# Edits to a minibinder against a CpXC domain-containing protein

The target was a CpXC domain-containing protein from an Erysipelotrichaceae bacterium.

Target sequence: MSRVTDRKFRCMKCNEIYGITTYDSVNVTIDPDIKERCLSGDIFHFECPHCHNSYMLSYPCLYHDQENKFMVWLYEDEKVIDAFESSFIEQLISLGYTLRRCTDMNSFIEKIQILDDGLDDRAVEFAKYDSFVDYIENKKRDPKEIEGIYYHGIDNDVLKINIRTIDKGATIMIPYEALLEEINNHKDLFGIDDENFPVIDSRWIIQIFEANQNIS

Starting binder sequence: MPRETVDEVIAQYEEALDRMLDDPDARAERLRSPEGRRLKGAIAAHLAENGHTDEEISIAAIGIVVQRVRR

The predicted pose of the binder on its target:
Amino acid sequence: MSRVTDRKFRCMKCNEIYGITTYDSVNVTIDPDIKERCLSGDIFHFECPHCHNSYMLSYPCLYHDQENKFMVWLYEDEKVIDAFESSFIEQLISLGYTLRRCTDMNSFIEKIQILDDGLDDRAVEFAKYDSFVDYIENKKRDPKEIEGIYYHGIDNDVLKINIRTIDKGATIMIPYEALLEEINNHKDLFGIDDENFPVIDSRWIIQIFEANQNIS
Amino acid sequence: MPRETVDEVIAQYEEALDRMLDDPDARAERLRSPEGRRLKGAIAAHLAENGHTDEEISIAAIGIVVQRVRR
Repeated sequence: MSRVTDRKFRCMKCNEIYGITTYDSVNVTIDPDIKERCLSGDIFHFECPHCHNSYMLSYPCLYHDQENKFMVWLYEDEKVIDAFESSFIEQLISLGYTLRRCTDMNSFIEKIQILDDGLDDRAVEFAKYDSFVDYIENKKRDPKEIEGIYYHGIDNDVLKINIRTIDKGATIMIPYEALLEEINNHKDLFGIDDENFPVIDSRWIIQIFEANQNIS
Repeated sequence: MPRETVDEVIAQYEEALDRMLDDPDARAERLRSPEGRRLKGAIAAHLAENGHTDEEISIAAIGIVVQRVRR
């Protein structure tokens, strides 16, 4: 069941106080209408009813897809991981759940899209890493031009990875199954330890390759 | 046929949960303490007695933390 908190927010432009609704958690299996609002970022968007100034406000939110068995938690504080009881986490994992934490709103929205597309997000981070290396080494570009690397969808087993730069950037096409096979052939490298709500992002994939640079 | 919903059960422990989870510097230690383990066990047992599945109980346990640590 989706849970909300009504809050008071003071508009920084006109100084009027108005009510906003924030989502502590959403269950898109029970409340499917909220799913598109999560994916678009609309649940984080607020417009002052008096002066119409707009705000994007990040707040802790748990996205739960019970039918597809995943949870993505937008929460910044690393200390929270110690608050979960391992037995309940292990029960959900044994039932096939994927549990993830994201520390910013854009990563949260992207992670939800990746999991909703039915993908292994480790493979997506692997694809981002390969795309970065290809862009720098094969296309001879300066890594300082890169503003971000984003998942841009999948079509017929082909991942689209967008490298955004000051100029045009690039979209790189990578076969998903090939990455998944590589992960499955090296489970000891790509394993997710018993961390509650692990963060699987660019730092995670970089650490794997830096720790194992002797092997590649 | 459950007699109490997940929410109705958890509401009976609200004060104890708030004491356990409201301090971000102490909550992990409190949850790991004997009192914390007893509280979590009591809630899980109470949910089970009302016919909730292990999946529902585990989801509820996640929700308890999520809802209290955001405050």

All structures and outcomes here were computed, so each ranking reflects a predicted interface and not a measurement.

## Gln67→His/Val69→Leu

Both edits fell in the binder's fourth helix, where Gln67 rested against target Arg3 and Val69 against target Trp73, Tyr75 and Val80. The mutant ranked level with the starting design, which remained the parent sequence. His67 hydrogen-bonded to target Arg3 and Ser25 and reached Asp24, while Leu69 kept the valine's hydrophobic partners. Both side chains seemed to fit, but the added polar contacts brought no net gain.

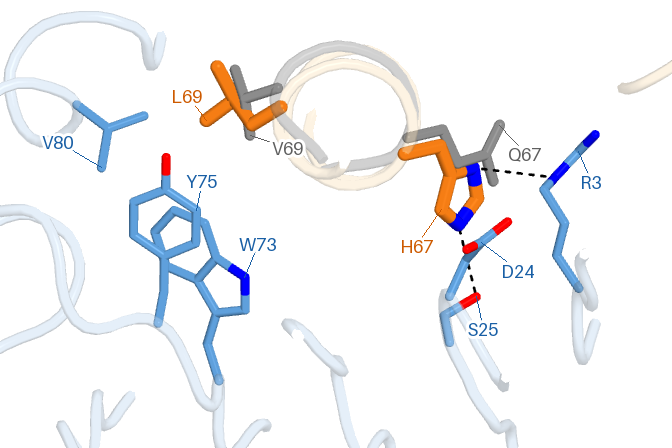
Val69→Leu and Gln67→His near target Arg3, Asp24, Ser25, Trp73, Tyr75 and Val80, with old side chains gray, new ones orange and target residues blue. Throughout, dashed lines are the polar contacts of just the one model drawn; the text counts only contacts that most of the models share.

## Arg32→Glu/Arg70→Lys

Arg32, in the binder's second helix, grazed target Asp82. Arg70, in the fourth, hydrogen-bonded to target Thr5, formed a salt bridge with Asp24 and touched Pro60, but also lay near the like charge of Arg7. The ranking hardly moved, and neither edit was kept. Lys70 preserved the hydrogen bond and salt bridge, as might be expected of another long cation, and Glu32 stayed at the margin, where its reversed charge may have mattered little.

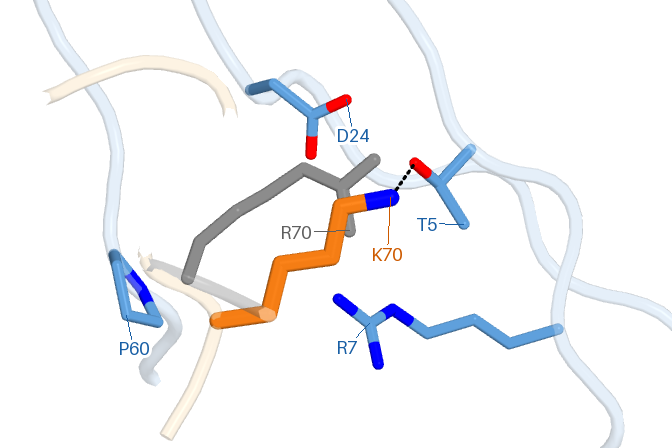
Arg70→Lys with target Thr5, Arg7, Asp24 and Pro60.

## Leu31→Phe

Leu31, in the binder's second helix, sat against target Ala83. This mutant scored below the parent sequence and was dropped. The phenylalanine only brushed Ala83, and farther away binder Val69 lost contact with target Trp73 and Tyr75, while binder Arg70 shifted toward Tyr75. The rigid ring probably fitted less well than leucine and disturbed the seating of the fourth helix.

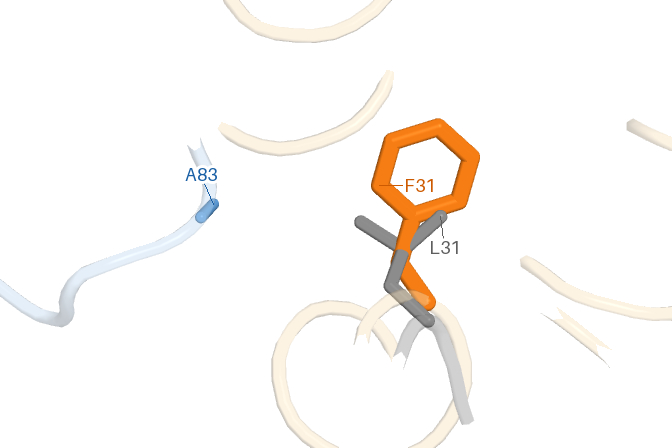
Leu31→Phe beside target Ala83, with the old binder laid onto the new pose.

## Ala61→Ser/Val69→Ile

In the binder's fourth helix, Ala61 lay against target Phe88, and Val69 against target Trp73, Tyr75 and Val80. The mutant ranked far worse and was discarded. The prediction gave it no reliable placement, so there were no new contacts to read. A hydroxyl may have been unwelcome against the Phe88 ring, or isoleucine may have fitted poorly at position 69; the two effects could not be separated.

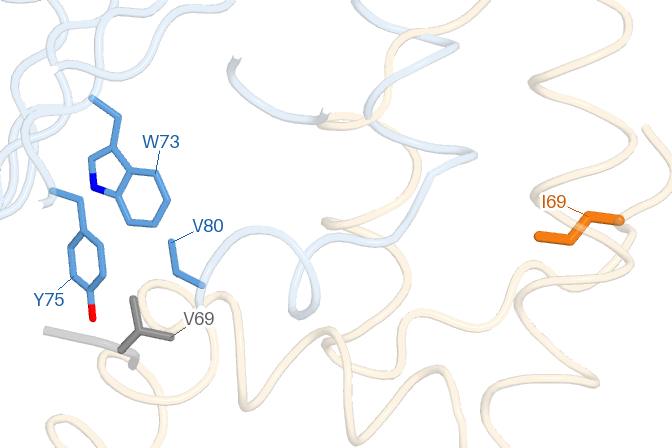
Val69→Ile near target Trp73, Tyr75 and Val80, with the mutant laid onto the earlier design's pose.

## Ile59→Val

Ile59, in the binder's fourth helix, contacted target His64 and Met71. Shortening it left the score essentially unchanged, and the parent sequence stood. Valine reached both partners, and binder Glu55 settled against target Tyr97. The extra carbon of isoleucine was apparently dispensable.

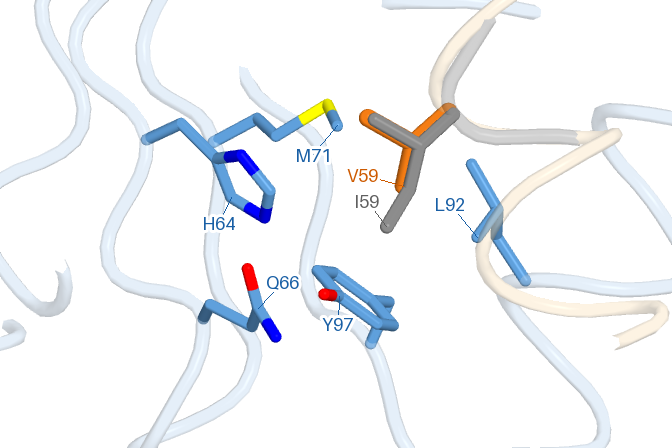
Ile59→Val among target His64, Gln66, Met71, Leu92 and Tyr97.

## Gln67→His/Arg70→Gly

Binder Gln67 leaned on target Arg3, while binder Arg70 engaged target Thr5, Asp24 and Pro60 and sat close to Arg7. The mutant scored above the parent sequence and replaced it, carrying both edits forward. His67 touched target Arg3 and Asp24 and hydrogen-bonded to Ser25. Gly70 gave up the salt bridge, but its backbone hydrogen-bonded to target Arg7.

Removing the positive charge, which lysine had retained, may have relieved repulsion from Arg7. The earlier neutral result with His67 also pointed toward the glycine, although neither edit was tested alone.

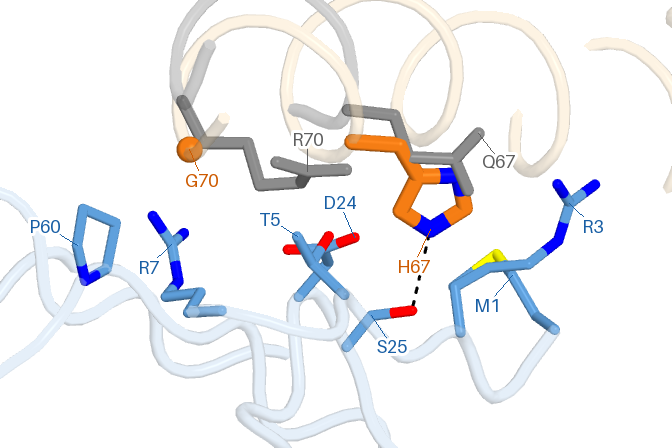
Arg70→Gly and Gln67→His with target Met1, Arg3, Thr5, Arg7, Asp24, Ser25 and Pro60.

## Glu55→Leu/Ala61→Thr

Glu55, early in the binder's fourth helix, formed a salt bridge with target Lys69 and touched Leu95, and binder Ala61 faced target Phe88. The score fell far below that of the parent sequence, and both edits were rejected. The complex could not be modelled with confidence. Leucine cannot pair with a lysine's charge, and threonine brings a hydroxyl and a branch where only a methyl group had been, so either could have been responsible.

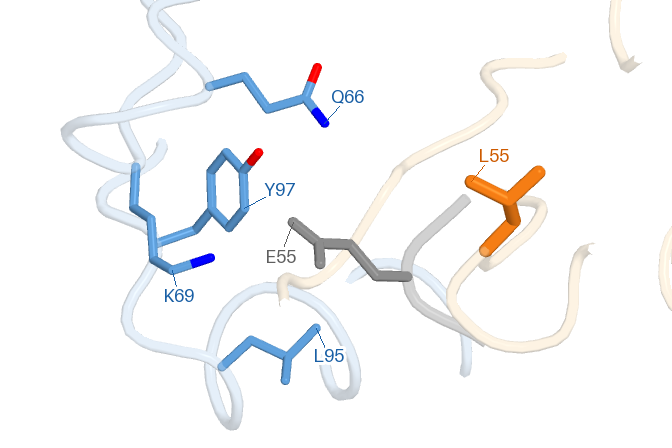
Glu55→Leu near target Gln66, Lys69, Leu95 and Tyr97, with the mutant laid onto the earlier design's pose.

## Arg27→Leu/Ala61→Glu

Arg27, in the binder's second helix, made only glancing contact with target Tyr75 and Val80, whereas binder Ala61 sat directly against target Phe88. This pair ranked far worse, and the parent sequence was retained. No dependable binding geometry emerged. A large, charged glutamate would plausibly suit the aromatic surface poorly. Every replacement of Ala61 had now accompanied a steep fall, though always alongside another edit.

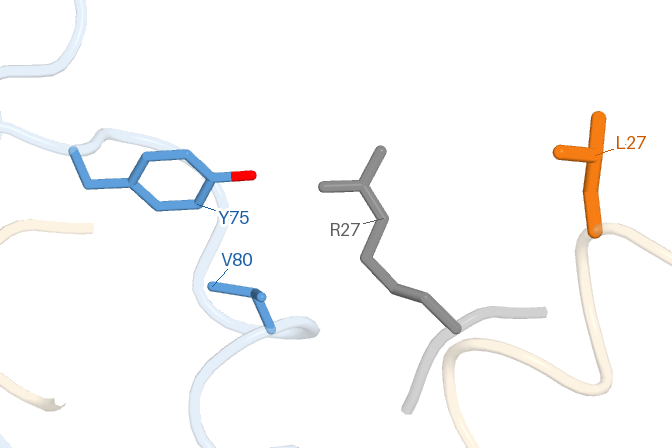
Arg27→Leu near target Tyr75 and Val80, with the mutant laid onto the earlier design's pose.

## Leu31→Tyr/Val66→Leu

Binder Leu31 contacted target Ala83, and Val66, in the binder's fourth helix, met a hydrophobic patch formed by target Leu62, Trp73 and Phe84. The mutant ranked worse than the parent sequence and was set aside. Leu66 kept those partners, but Tyr31 only skimmed Ala83, much as phenylalanine had. The resemblance suggested that an aromatic ring was a poor fit at position 31, without excluding a cost from the larger residue at 66.

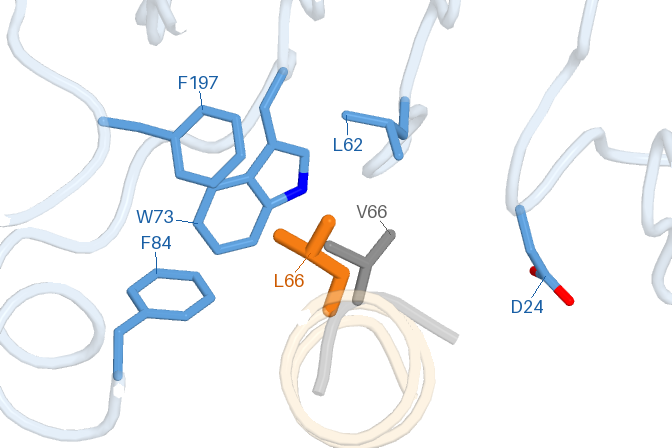
Val66→Leu with target Asp24, Leu62, Trp73, Phe84 and Phe197.

## Asp54→Glu

Asp54, near the start of the binder's fourth helix, touched target Gln91. The mutant scored on a par with the parent sequence and was not adopted. Glutamate offered the same charge and met the same partner, so this contact seemed tolerant of an extra methylene group.

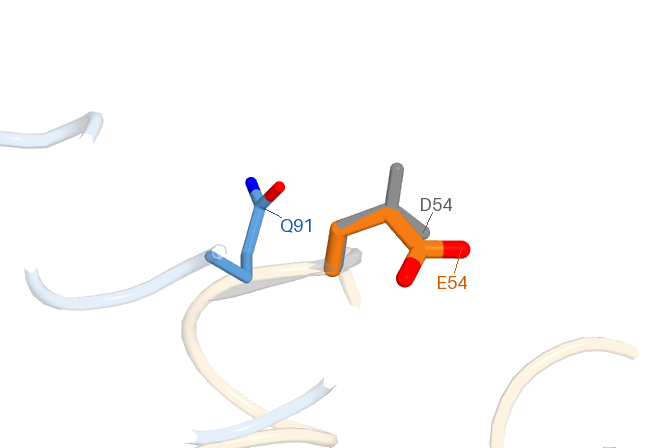
Asp54→Glu beside target Gln91.

## Arg32→Met/Glu55→Asn

Binder Arg32 lay at the fringe of the interface by target Asp82, while binder Glu55 paired with target Lys69 and rested on Leu95. The mutant ranked far below the parent sequence, and neither edit survived. Its position on the target was too uncertain to interpret. An earlier mutant had tolerated a change at position 32, whereas both mutants lacking Glu55 fared very badly. Loss of the salt bridge was therefore the likelier cause, though it was never isolated.

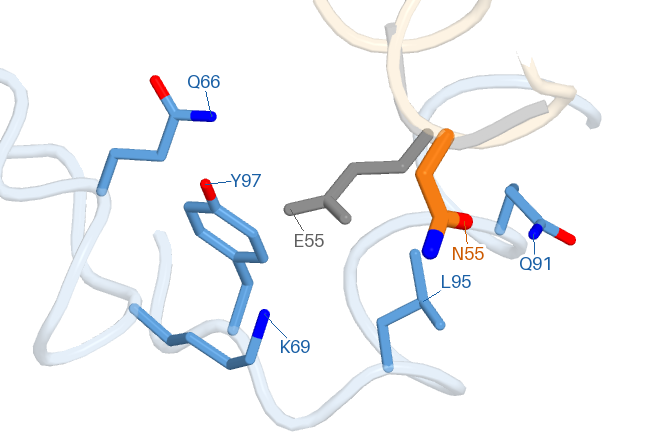
Glu55→Asn near target Gln66, Lys69, Gln91, Leu95 and Tyr97, with the mutant laid onto the earlier design's pose.

## Leu31→Ala/Ser58→Ala

Binder Leu31 covered target Ala83, and Ser58, in the binder's fourth helix, nestled among target Phe88, Gln91 and Leu92. Together the edits scored far worse and were abandoned. Ala58 retained the serine's neighbours and binder Ile59 reached target Gln66, but Ala31 had no lasting contact with the target. Alanine was probably too short to stand in for leucine, which may also have helped hold the binder's helices together.

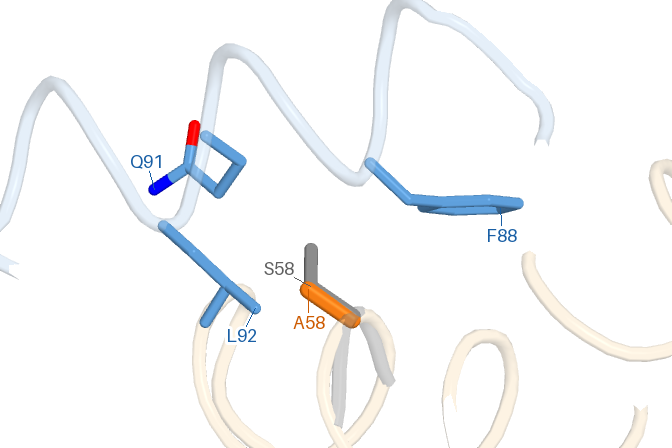
Ser58→Ala among target Phe88, Gln91 and Leu92.

## Gly63→Val

Gly63, midway along the binder's fourth helix, had no consistent contact with the target. The mutant ranked better and became the parent sequence. Val63 itself made only light contact with target Leu62, but other binder residues gained partners: Ile59 reached target Gln66, Ile62 reached Met71, and the backbone of Val69 hydrogen-bonded to Tyr75. Replacing a flexible glycine may have steadied the helix and filled a little space, improving the fit along its length.

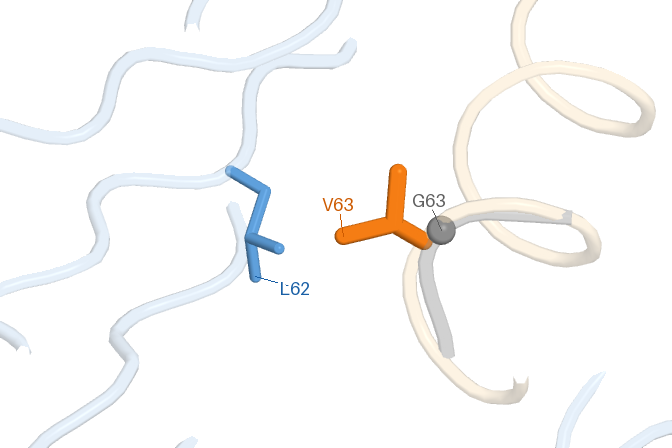
Gly63→Val beside target Leu62.

## Glu14→Gln

Glu14, in the binder's first helix, lay just within reach of target Arg3. With glutamine there, the design scored below the parent sequence, so the glutamate stayed. Gln14 made no persistent contact with the target. Because the two side chains are similar in size, the loss most likely reflected the missing attraction between carboxylate and arginine, which can act without close packing.

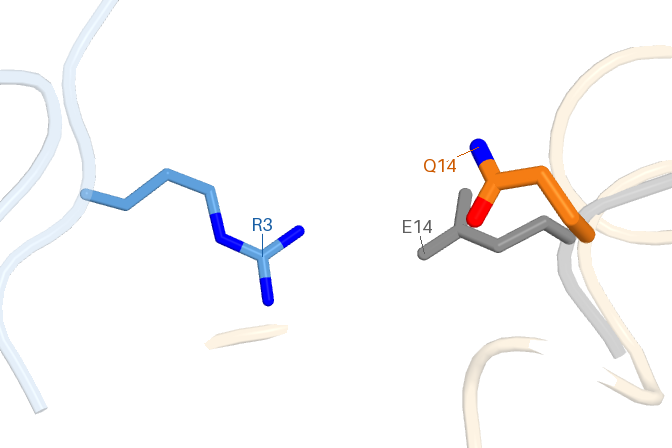
Glu14→Gln near target Arg3.

## Ile59→Leu/Val66→Ser

Binder Ile59 contacted target His64, Gln66 and Met71, and binder Val66 sat on target Leu62, Trp73 and Phe84. The mutant ranked far worse and was not retained. Leu59 exchanged target Gln66 for Leu92, and Ser66 lost Phe84. Binder Ile62 moved from target Ile89 toward Leu62, while binder Val69 lost both Trp73 and its backbone hydrogen bond to Tyr75. A small polar serine in a hydrophobic patch was the more obvious suspect, but the altered branching at position 59 may have contributed.

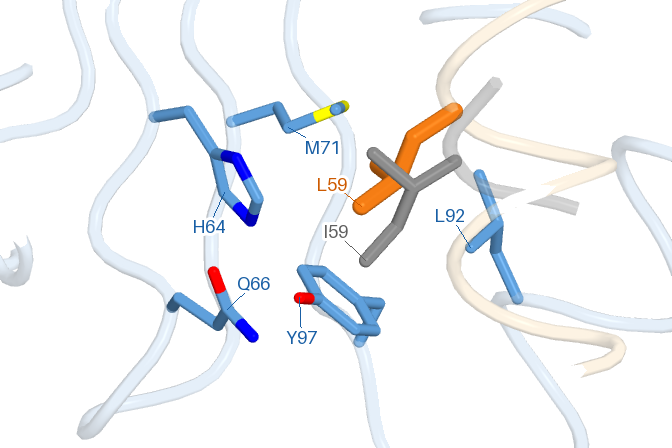
Ile59→Leu among target His64, Gln66, Met71, Leu92 and Tyr97.

## Ser58→Ala

Binder Ser58, enclosed by target Phe88, Gln91 and Leu92, was now edited alone. The mutant and the parent sequence scored about equally, and serine was kept. Alanine held the same contacts, binder Ile57 reached target Phe88, and binder Glu14 formed a salt bridge with target Arg3. The hydroxyl thus seemed unnecessary. This also pointed to Leu31→Ala as the cause of the earlier paired loss, although the parent sequence had since acquired Val63.

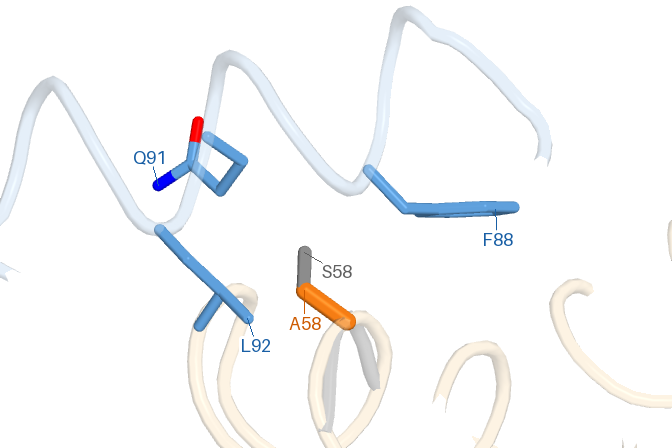
Ser58→Ala with target Phe88, Gln91 and Leu92.

## Ser58→Lys/His67→Phe

Binder Ser58 occupied the space by target Phe88, Gln91 and Leu92, and binder His67 hydrogen-bonded to target Arg3 and Ser25 while touching Asp24. The mutant fell far below the parent sequence and was rejected. The prediction did not settle on a trustworthy complex. Lysine may have been too long and too charged for a site that accepted serine and alanine, and phenylalanine could not reproduce the histidine's hydrogen bonds. Either change might have sufficed.

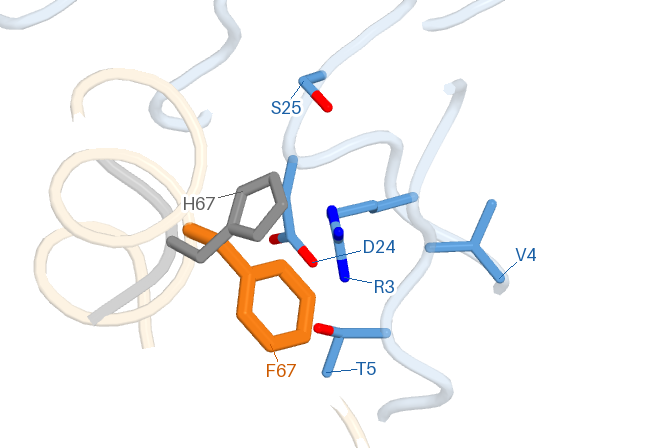
His67→Phe near target Arg3, Val4, Thr5, Asp24 and Ser25, with the mutant laid onto the earlier design's pose.

## Lys40→Met/Val69→Leu

Lys40, in the binder's third helix, formed a salt bridge with target Glu85 and hydrogen-bonded to the backbone of Ala83. Binder Val69 lay against target Trp73, Tyr75 and Val80. The mutant scored above the parent sequence, and both edits were kept.

Met40 only grazed Glu85, but binder Arg37 took over the hydrogen bond to the target's Ala83 backbone. Leu69 preserved the valine's contacts, including the backbone bond to Tyr75. In addition, binder Glu14 formed a salt bridge with target Arg3, and binder Ile59 reached Leu92. A small resettling of the interface may explain the gain, which could not be assigned to either edit; Leu69 had earlier been part of a neutral pair.

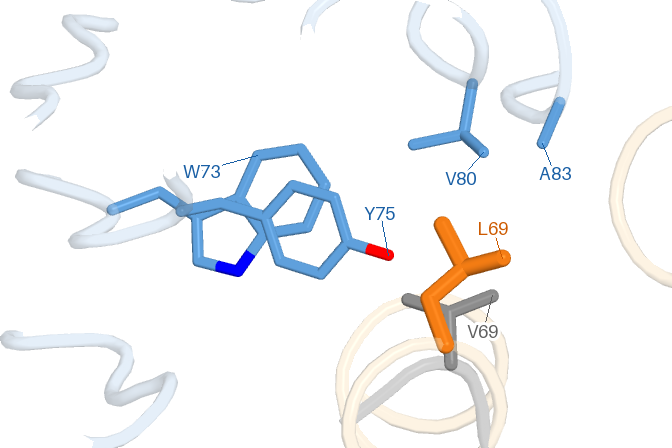
Val69→Leu with target Trp73, Tyr75, Val80 and Ala83.

## The resulting design

The best design carried Lys40→Met/Gly63→Val/Gln67→His/Val69→Leu/Arg70→Gly. It ranked far better than the starting design, and its interface was predicted with confidence.

Final binder sequence: MPRETVDEVIAQYEEALDRMLDDPDARAERLRSPEGRRLMGAIAAHLAENGHTDEEISIAAIVIVVHRLGR

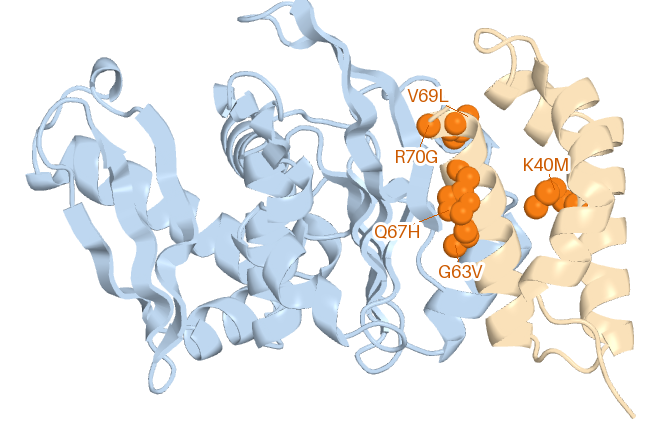
The whole final complex, with the target pale blue, the binder pale orange and the side chains that differ from the start shown as orange spheres.

## What the predictions favored

The binder's fourth helix carried most of the modelled interface, presenting aliphatic side chains to a largely hydrophobic surface. Binder Ile62 met target Phe84, Phe88, Ile89, Leu92 and Phe197, and binder Val65 met Ala83 and Phe84, though neither was edited. The predictions favored valine at binder position 66, against target Leu62, Trp73 and Phe84, and valine over glycine at 63. Isoleucine or valine served at 59, and leucine or valine at 69. Beside target Phe88 they favored small residues: serine or alanine at 58 and alanine at 61. In the second helix, leucine at 31 suited target Ala83.

Around this core, the predictions favored glutamate at binder position 55 for target Lys69 and at 14 for target Arg3, while either acidic residue served at 54. The best design also had histidine at 67 hydrogen-bonded to target Ser25, glycine at 70 and methionine at 40, each gained as part of a pair. Not every salt bridge was needed, since those at 40 and 70 were lost in mutants that ranked better.

The clearest changes to avoid were an aromatic ring at binder position 31 and loss of the charge at 14. Evidence from paired edits also argued against alanine at 31, a neutral residue at 55, larger or more polar residues at 61, serine at 66, and lysine at 58 together with phenylalanine at 67.